Antibody replacements at the FKBP-type domain of trigger factor

A loop phenylalanine, one of a cluster of aromatic residues, marks this site on the FKBP-type PPIase domain of trigger factor from Mesomycoplasma hyopneumoniae. The binder is an antibody Fv. All structures and binding effects here come from computation, not measurement.

Target sequence: GDVINFNFKGFIDDEPFDGGEGENFDLRIGSNSFIAGFEEQLVGLEIKKEADIYVTFPENYQVHTYANKKARFRVKINKIKENQPA

Starting design: VH: EVQLVQSGAEVKKPGESLKISCKGSGYIFTQSLTAWVRQMPGKGLEWMGMIILIDDDIRYSPSFQGQVTISADKSITTAYLQWSSLKASDTAMYYCARMGLVIHDALAYWGQGTLVTVSS VL: DIVMTQTPLSSPVTLGQPASISCRSSQSLVDDYGQRFLSWLQQRPGQPPRLLIYKGINRASGVPDRFSGSGAGTDFTLKISRVEAEDVGVYYCMQTLKTPYTFGGGTKVEIK

Here is the predicted structure of the unmutated complex.
Amino acid sequence: GDVINFNFKGFIDDEPFDGGEGENFDLRIGSNSFIAGFEEQLVGLEIKKEADIYVTFPENYQVHTYANKKARFRVKINKIKENQPA
Amino acid sequence: EVQLVQSGAEVKKPGESLKISCKGSGYIFTQSLTAWVRQMPGKGLEWMGMIILIDDDIRYSPSFQGQVTISADKSITTAYLQWSSLKASDTAMYYCARMGLVIHDALAYWGQGTLVTVSS
Amino acid sequence: DIVMTQTPLSSPVTLGQPASISCRSSQSLVDDYGQRFLSWLQQRPGQPPRLLIYKGINRASGVPDRFSGSGAGTDFTLKISRVEAEDVGVYYCMQTLKTPYTFGGGTKVEIK
């Protein structure tokens, strides 16, 4: 899959949380590297435009405070890097 | 800018106590996860444990449980690693590192290290 | 505890040539959602470690394209497509699937 470079900021109950923010991060689509449902909402977004993505932390998440919490991630795709299939 | 700044090098004798520090800035420290990693001279990296401040949880590697104390002072954004009675085998470089658990479950930001030398 | 076995121990390489580092775990590092709990760290001489690859295959911010991660399950690989002088150092894999988190023994990359 393609590699997407993007910025993101996460919110739980409209409050930012630690570890929920990043800039210029590369993510290979299909890698399952983010919370379930995240990658699917990233695909098809317009480059260089902000969008909101909604995910739910899994029940068994390592940080107990975040388990089962719904999060909103404000994302902005900076560029799409075409990549060779693995 | 995320920074972790550690206390200076220490030269100690066996049996002495020691508390070294890791001051974080540029992030929400009170919700953060701080790990401690040991590197003995000429050796690899060993995860000692971590403090998960948002859960008030401390997790130790079994190899270090009972040997060190991990703690933090939220008011000064500082994590600590502490020995009650040092041994010569505690001679090592000690790093603190911030873990991201949401989207990068990895040690993304590291302190500069604190060299601890324990000798008779 | 999850045991991480890293090979080779030392990888002398000619400038501009590739290097490949293997990491094998005693149990799968992939969770029920397919996430890979494996990262790669670089430690240049005299410096603290630096994150290169997270979740098995993703480059961390600022890491050059010549670094790539691959693998799943119990077998992971870090490749440097063209080794540069600044790549000299020790490389570690690390699992964060479950505590205690564990590292591979390290691979020293050096210019021959």
């Amino acid at each position: 899959g393609d590699v997407i470079n993007f910025n993101f900021k996460g919110f739980i109950d409209d409050e930012p949380f630690d570890g929920g923010e990043g800039e210029n991060f590369d993510l290979r689509i299909g890698s399952n590297s983010f919370i379930a449902g995240f990658e699917e909402q990233l695909v098809g977004l317009e480059i260089k435009k902000e969008a909101d993505i909604y995910v739910t932390f899994p029940e068994n998440y390592q940080v107990h405070t975040y388990a089962n919490k719904k999060a909103r991630f404000r994302v902005k795709i900076n560029k799409i890097k075409e990549n060779q299939p693995a | 800018e995320v920074q972790l700044v550690q206390s200076g090098a220490e030269v100690k004798k066996p049996g002495e106590s020691l508390k070294i520090s890791c001051k974080g800035s540029g992030y929400i420290f009170t919700q953060s996860l701080t790990a401690w990693v040991r590197q003995m001279p000429g050796k690899g990296l060993e995860w000692m444990g971590m403090i998960i401040l948002i859960d008030d949880d401390i997790r130790y590697s079994p190899s270090f449980q009972g040997q060190v104390t991990i703690s933090a002072d939220k008011s000064i954004t500082t994590a600590y690693l502490q020995w009650s009675s040092l041994k010569a085998s505690d001679t090592a470089m000690y790093y603190c590192a911030r873990m991201g658990l949401v989207i990068h479950d990895a040690l993304a930001y590291w302190g500069q290290g604190t060299l601890v030398t324990v000798s008779s | 505890d999850i045991v991480m076995t890293q090979t080779p121990l030392s990888s002398p390489v000619t400038l501009g040539q590739p290097a490949s580092i293997s990491c094998r775990s005693s149990q799968s590092l992939v969770d029920d959602y397919g996430q890979r709990f494996l990262s790669w760290l670089q430690q240049r001489p005299g410096q603290p470690p630096r994150l290169l690859i997270y979740k098995g295959i993703n480059r961390a911010s600022g890491v050059p394209d010549r670094f790539s991660g691959s693998g799943a399950g119990t077998d992971f690989t870090l490749k440097i497509s063209r080794v540069e002088a600044e790549d000299v150092g020790v490389y570690y894999c690390m699992q964060t699937l479950k505590t205690p988190y564990t590292f591979g023994g390290g691979t020293k990359v050096e210019i021959k």

That phenylalanine is F34. Target residues have no prefix, while H: and L: mark the binder's heavy and light chains, each numbered sequentially. The starting design is the first running best.

1. What does H:R59Y + H:V102F + L:K55N do? Predicted affinity is much lower. Beforehand, H:V102 in CDR-H3 nestles among F17, G19, F57 and F73, and L:K55 hydrogen-bonds to the S33 backbone. A ring at H:102 may crowd that pocket, but the new complex cannot be modelled reliably, so the cause is uncertain.

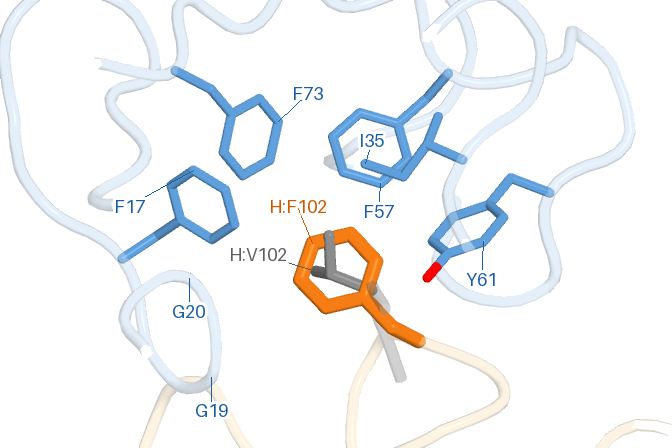
H:V102F, with the old side chain gray, the new one orange, and target residues including F17, F57 and F73 blue. Only one of the repeated predictions is pictured each time, with dashes for its possible hydrogen bonds; the description keeps to bonds found in a majority of the models.

2. How does H:G100L + H:L101V + H:I103V fare? Predicted affinity is higher, and this becomes the running best. Within CDR-H3, H:L100 meets G19 where glycine had no lasting contact, and H:V103 adds F25 to its partners F8 and F34. H:V101 keeps V63 but loses a backbone hydrogen bond to Y61, and H:V102 leaves G19. Broader nonpolar contact may explain the joint gain.

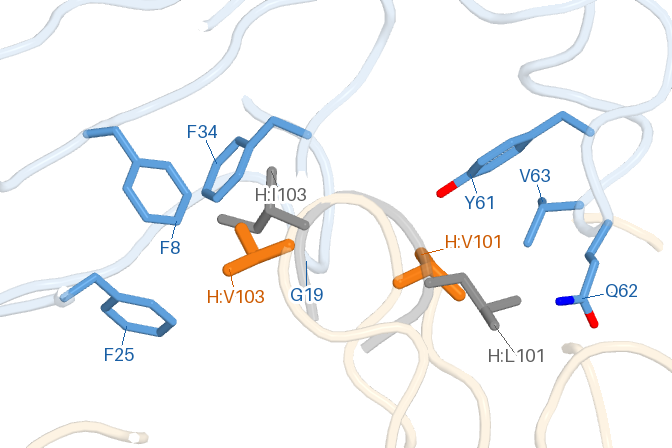
H:I103V and H:L101V with F8, F25, F34 and V63.

3. What comes of H:L33F + L:S61Y? The pair lowers predicted affinity. H:F33 rests on V63 as leucine did, and L:Y61 lies against N24, which serine only grazed. These contacts do not explain the loss.

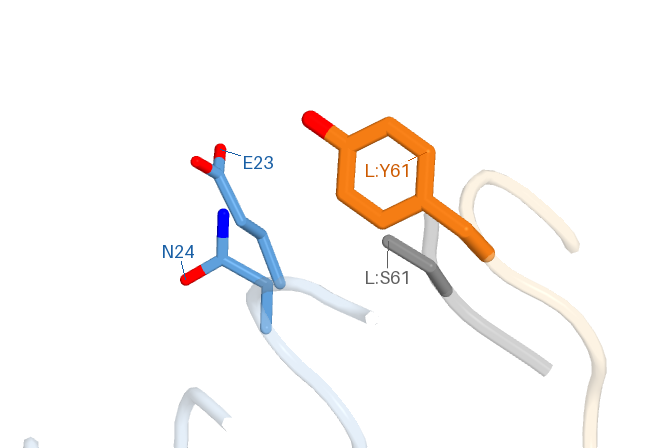
L:S61Y beside E23 and N24.

4. And H:Y27D + H:D55N? Predicted affinity is far lower. In CDR-H2, H:D55 touches V63 and H64 and hydrogen-bonds to the backbone of H64 and T65, whereas asparagine retains only a bond to the T65 side chain. A carboxylate probably suits the backbone NH groups at this helix start better. H:D27 also loses tyrosine's faint contact with D18, and two CDR-H1 hydrogen bonds to D18 disappear.

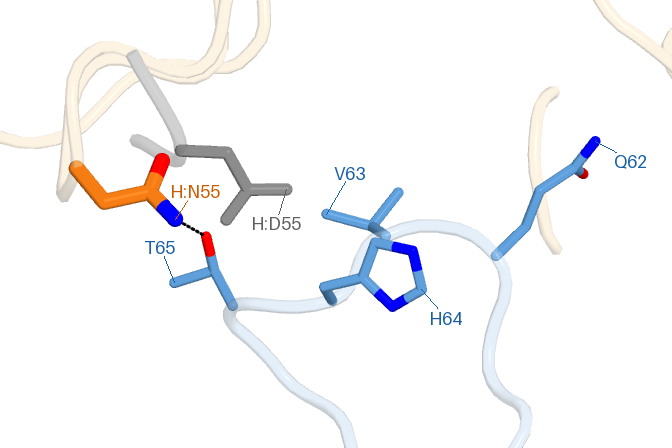
H:D55N beside V63, H64 and T65.

5. What happens with H:Q31R + H:V103Y + L:I57E? Predicted affinity is about level, and the running best stays. L:E57 forms a salt bridge with R28 in place of isoleucine's packing. However, H:R31 gives up hydrogen bonds to D18 and Y66, and H:Y103 keeps F25 and F34 but loses F8. Gains and losses may cancel.

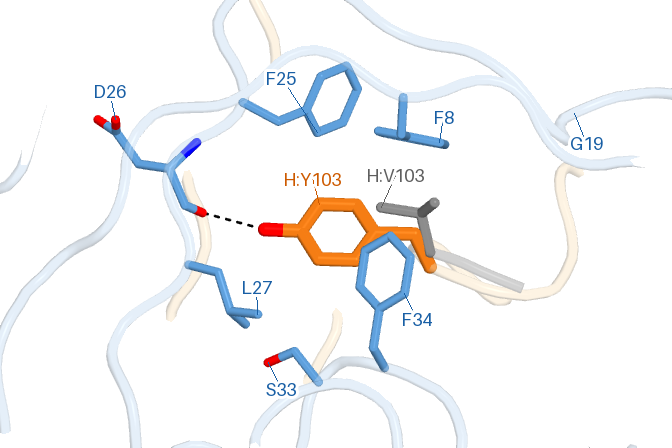
H:V103Y with F8, F25 and F34.

6. Where does H:Q31E + H:V101D lead? To lower predicted affinity. H:E31 holds the D18 backbone but drops the bond to Y66. H:D101 moves from V63 to G19, and H:V103 comes away from F8 and F25. A charge at H:101 plausibly fits these largely nonpolar surroundings poorly.

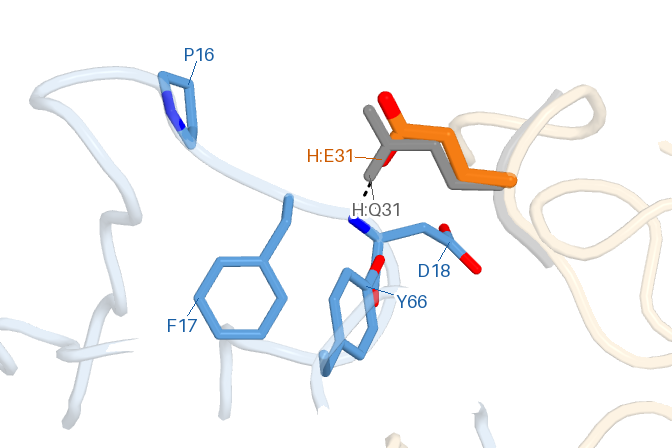
H:Q31E near D18 and Y66.

7. What is the effect of H:D55E + H:D105G? Predicted affinity is higher, and both replacements are carried forward. The longer H:E55 preserves aspartate's contacts with V63, H64 and T65. H:G105 removes an acid that only brushed Y61 and Q62, while H:V101 gains packing and a backbone hydrogen bond with G19. Glycine may let CDR-H3 settle differently, though neither replacement is tested alone.

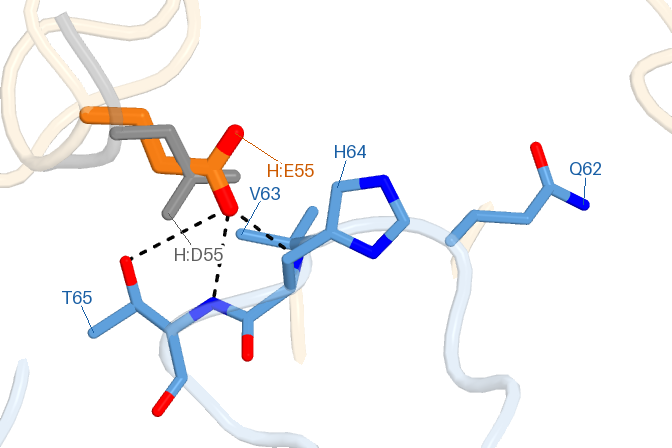
H:D55E beside V63, H64 and T65.

8. What about H:V101I + L:Y33F + L:L97S? Predicted affinity is essentially unchanged, so none is kept. H:I101, beta-branched like valine, preserves the backbone bonds to G19 and Y61. L:F33 trades contacts with P58 and N60 for a backbone bond to N32, and L:97 remains at the fringe of Q62.

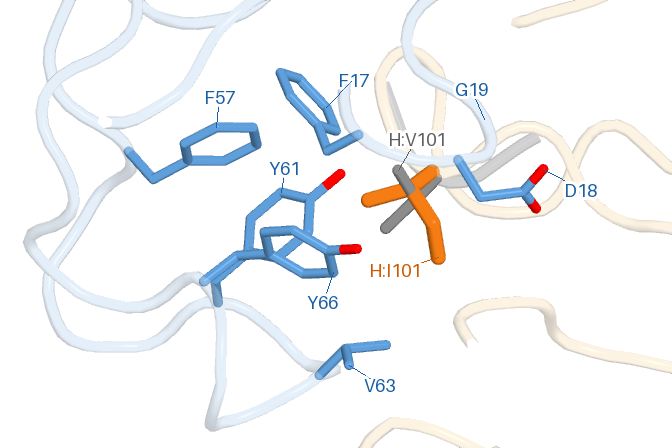
H:V101I with G19, Y61 and Y66.

9. How does L:D32N + L:I57L + L:N58Y compare? Its predicted affinity is much lower. In the running best, CDR-L2 sets L:I57 against R28 and S31, while L:N58 hydrogen-bonds to S33 and the R28 backbone. Tyrosine may be too large for that role, but no dependable structure emerges to confirm it.

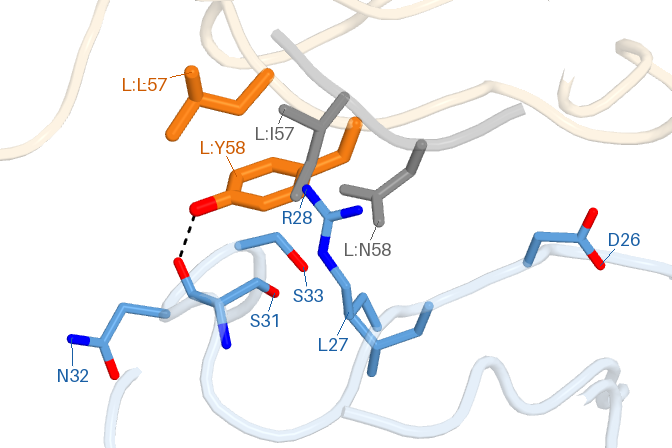
L:N58Y and L:I57L with L27, R28, S31 and S33.

10. What follows from H:L100Q + H:V102Y + L:R36L? Predicted affinity is far lower. H:Y102 lies against F17, F57 and Y66, abandoning valine's seat among F8, F34 and F73 and its backbone bond to G19. H:Q100 loses F25, and L:L36 cannot supply arginine's hydrogen bond to the S31 backbone. Each could contribute.

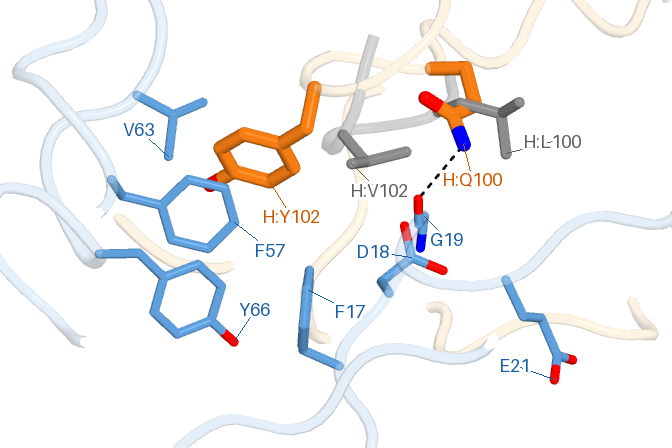
H:V102Y and H:L100Q with F17, G19, F57 and Y66.

11. What does H:E55D + L:Y54K bring? Much lower predicted affinity. Aspartate at H:55 makes the same contacts as glutamate. The framework residue L:Y54 covers F25 and F34 and hydrogen-bonds to the D26 backbone, while lysine keeps only F25. That suggests the missing tyrosine matters, although the reversion may share responsibility.

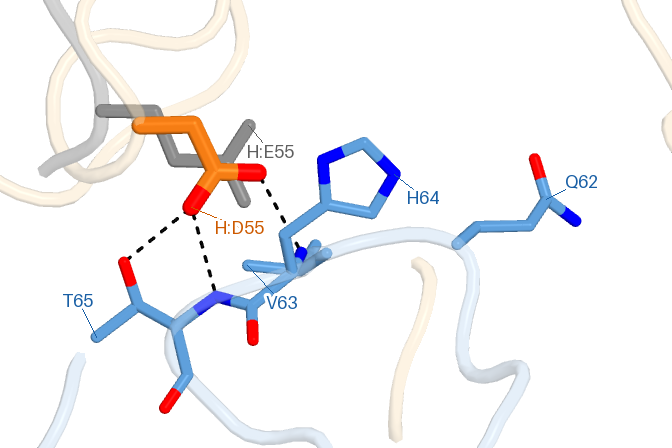
H:E55D beside V63, H64 and T65.

12. What does H:Q31Y do alone? It lowers predicted affinity. Glutamine in CDR-H1 hydrogen-bonds to the D18 backbone, whereas tyrosine merely skims D18 and Y66. Nearby H:I28 also slips from F17 and D18 to P16, so the ring seems to disturb the loop's fit.

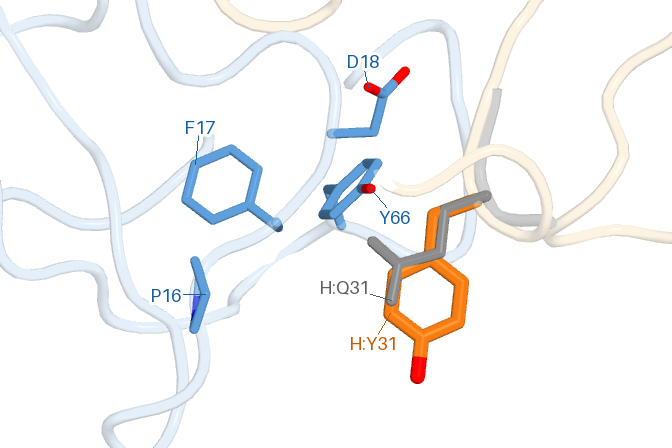
H:Q31Y with P16, F17, D18 and Y66.

13. How does H:Y27R + H:V101L + H:V102L turn out? Predicted affinity is much lower. H:R27 loses tyrosine's contact with D18, and two neighbouring hydrogen bonds to D18 also go. H:L101 loses F17 and V63, although H:L102 reaches I35 and F38. The extra reach apparently does not offset the losses around it.

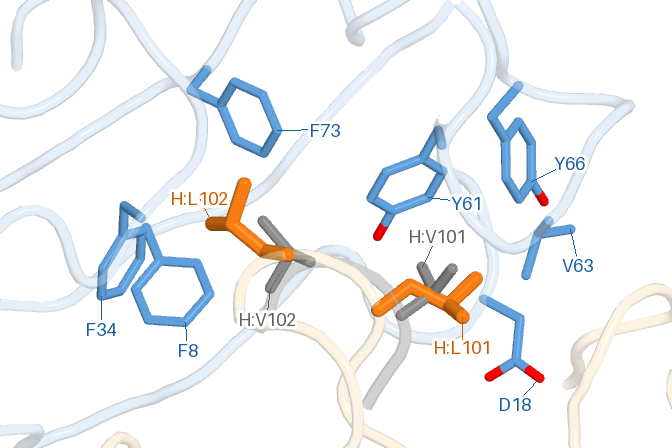
H:V102L and H:V101L with F8, F34, Y61 and F73.

14. And H:E55D + H:M99Y + H:V101T? Predicted affinity comes out lower. H:D55 keeps glutamate's contacts, and both H:Y99 and H:T101 gain hydrogen bonds to Q62. Yet threonine, despite its valine-like shape, gives up F17, G19, V63 and Y66 along with the backbone bonds. The new polar contacts may be a poor exchange.

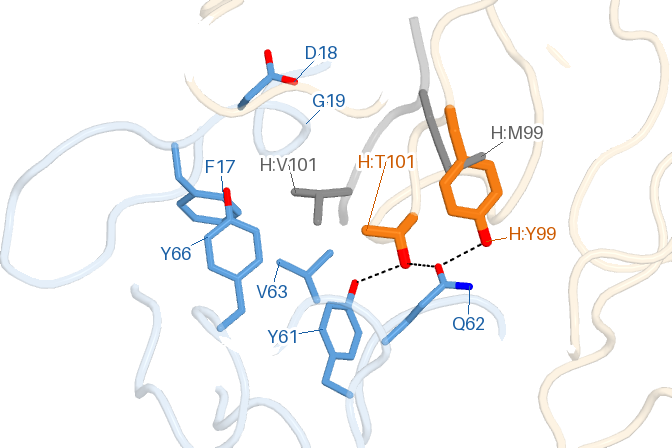
H:V101T and H:M99Y with G19, Y61, Q62 and V63.

15. What is the result of L:Y54L? Predicted affinity is far lower. Leucine still touches F25 but loses F34 and the hydrogen bond to the D26 backbone, and L:R59 loses contacts with D26 too. As the only replacement, it shows that hydrophobicity is not enough here in the model. Tyrosine's ring and hydroxyl probably both count.

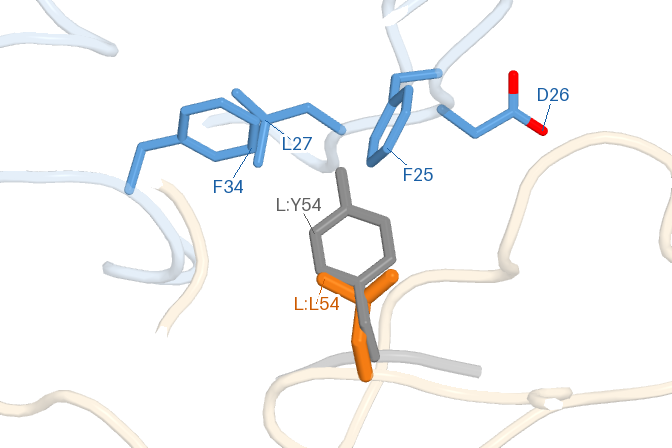
L:Y54L with F25, D26 and F34.

16. How does H:H104F fare? Predicted affinity is higher, making this the running best. Histidine touches and hydrogen-bonds to Q62, while phenylalanine forgoes the bond and spans both Q62 and V63. H:R59 also gains a bond to the Q62 backbone. A larger nonpolar ring seems to suit this patch better.

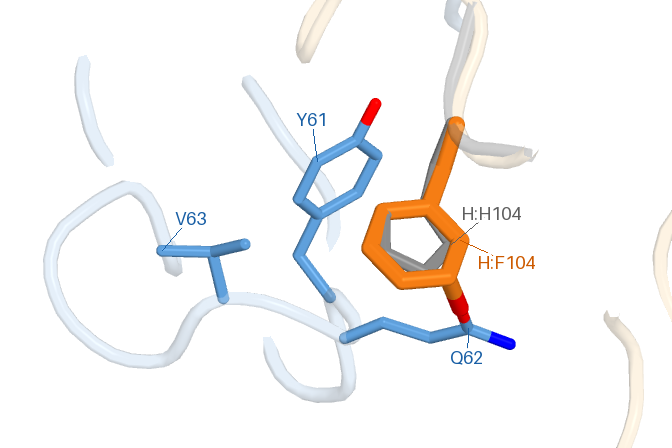
H:H104F with Y61, Q62 and V63.

17. What happens with L:Y33F + L:N58L? Predicted affinity is much lower. L:L58 sits against L27 and S33, but its side chain cannot make asparagine's hydrogen bonds to R28 and S33. L:F33 swaps a bond to N32 for contact with P58. Since L:Y33F was part of the neutral design 8, the lost amide is the likelier cause.

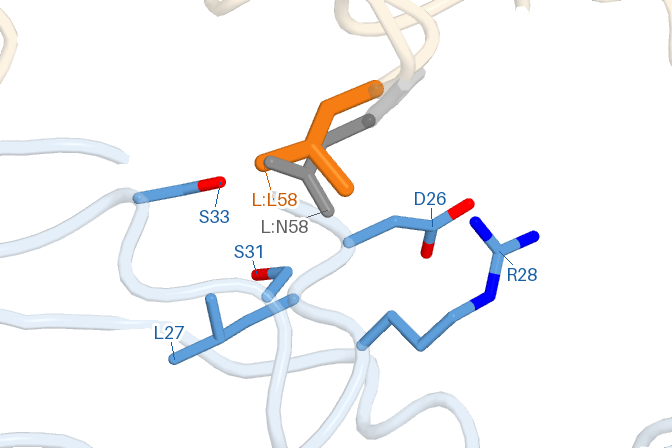
L:N58L with L27, R28 and S33.

18. What comes of H:R59T + H:V102T + L:R36L? Far lower predicted affinity. Removing the arginines removes hydrogen bonds to the Q62 and S31 backbones. H:T102 shifts from F8, F34 and F73 toward F17, Y61 and Y66, perhaps because a hydroxyl is costly to bury among phenylalanines. The three effects cannot be separated.

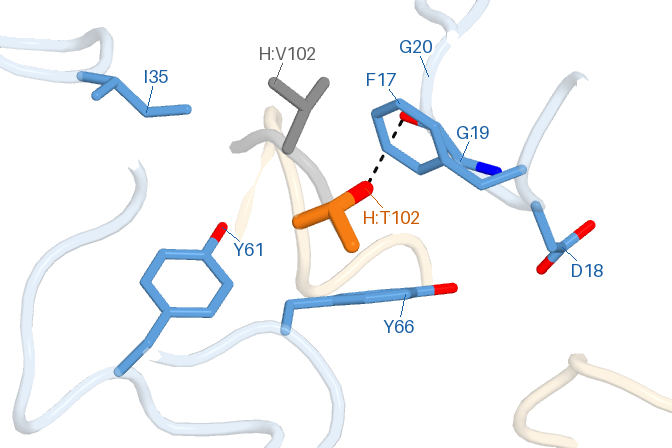
H:V102T with F17, G19, Y61 and Y66.

The overall best is design 16, with far higher predicted affinity than the start and a confidently modelled interface. It carries H:D55E + H:G100L + H:L101V + H:I103V + H:H104F + H:D105G.

Final sequence: VH: EVQLVQSGAEVKKPGESLKISCKGSGYIFTQSLTAWVRQMPGKGLEWMGMIILIEDDIRYSPSFQGQVTISADKSITTAYLQWSSLKASDTAMYYCARMLVVVFGALAYWGQGTLVTVSS VL: DIVMTQTPLSSPVTLGQPASISCRSSQSLVDDYGQRFLSWLQQRPGQPPRLLIYKGINRASGVPDRFSGSGAGTDFTLKISRVEAEDVGVYYCMQTLKTPYTFGGGTKVEIK

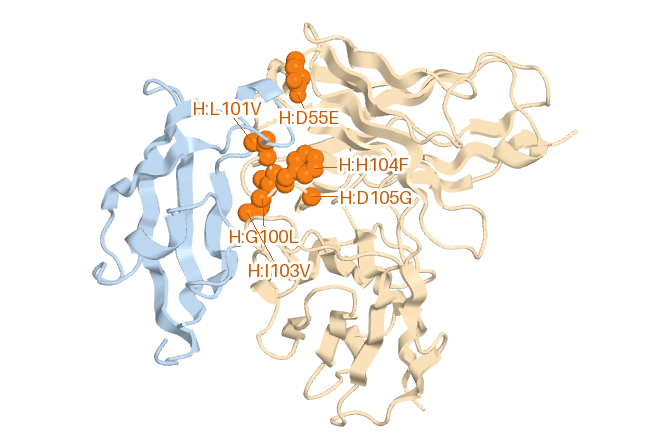
The whole final complex, with the target pale blue, the binder pale orange, and side chains that differ from the start as orange spheres.

The predictions favor a nonpolar CDR-H3 at the centre of this site. Compact H:V102 sits among F8, F34 and F73, and valine or perhaps isoleucine at H:101 joins it in making backbone bonds to G19 and Y61. Around them, H:L100 covers G19 and F25, H:V103 meets F34, and H:F104 spans Q62 and V63.

At the rim, they favor specific hydrogen bonds, often to the target's backbone: glutamine at H:31 for D18, an acid at H:55 for the helix starting at H64, tyrosine at L:54 for D26 with its ring on F25 and F34, asparagine at L:58 for R28 and S33, and arginine at L:36 for S31.

Single replacements argue directly against leucine at L:54 and tyrosine at H:31. Combined replacements argue, less certainly, against larger or polar residues at H:102, polar ones at H:101, and giving up H:Y27, L:R36, L:N58 or the charge at H:55.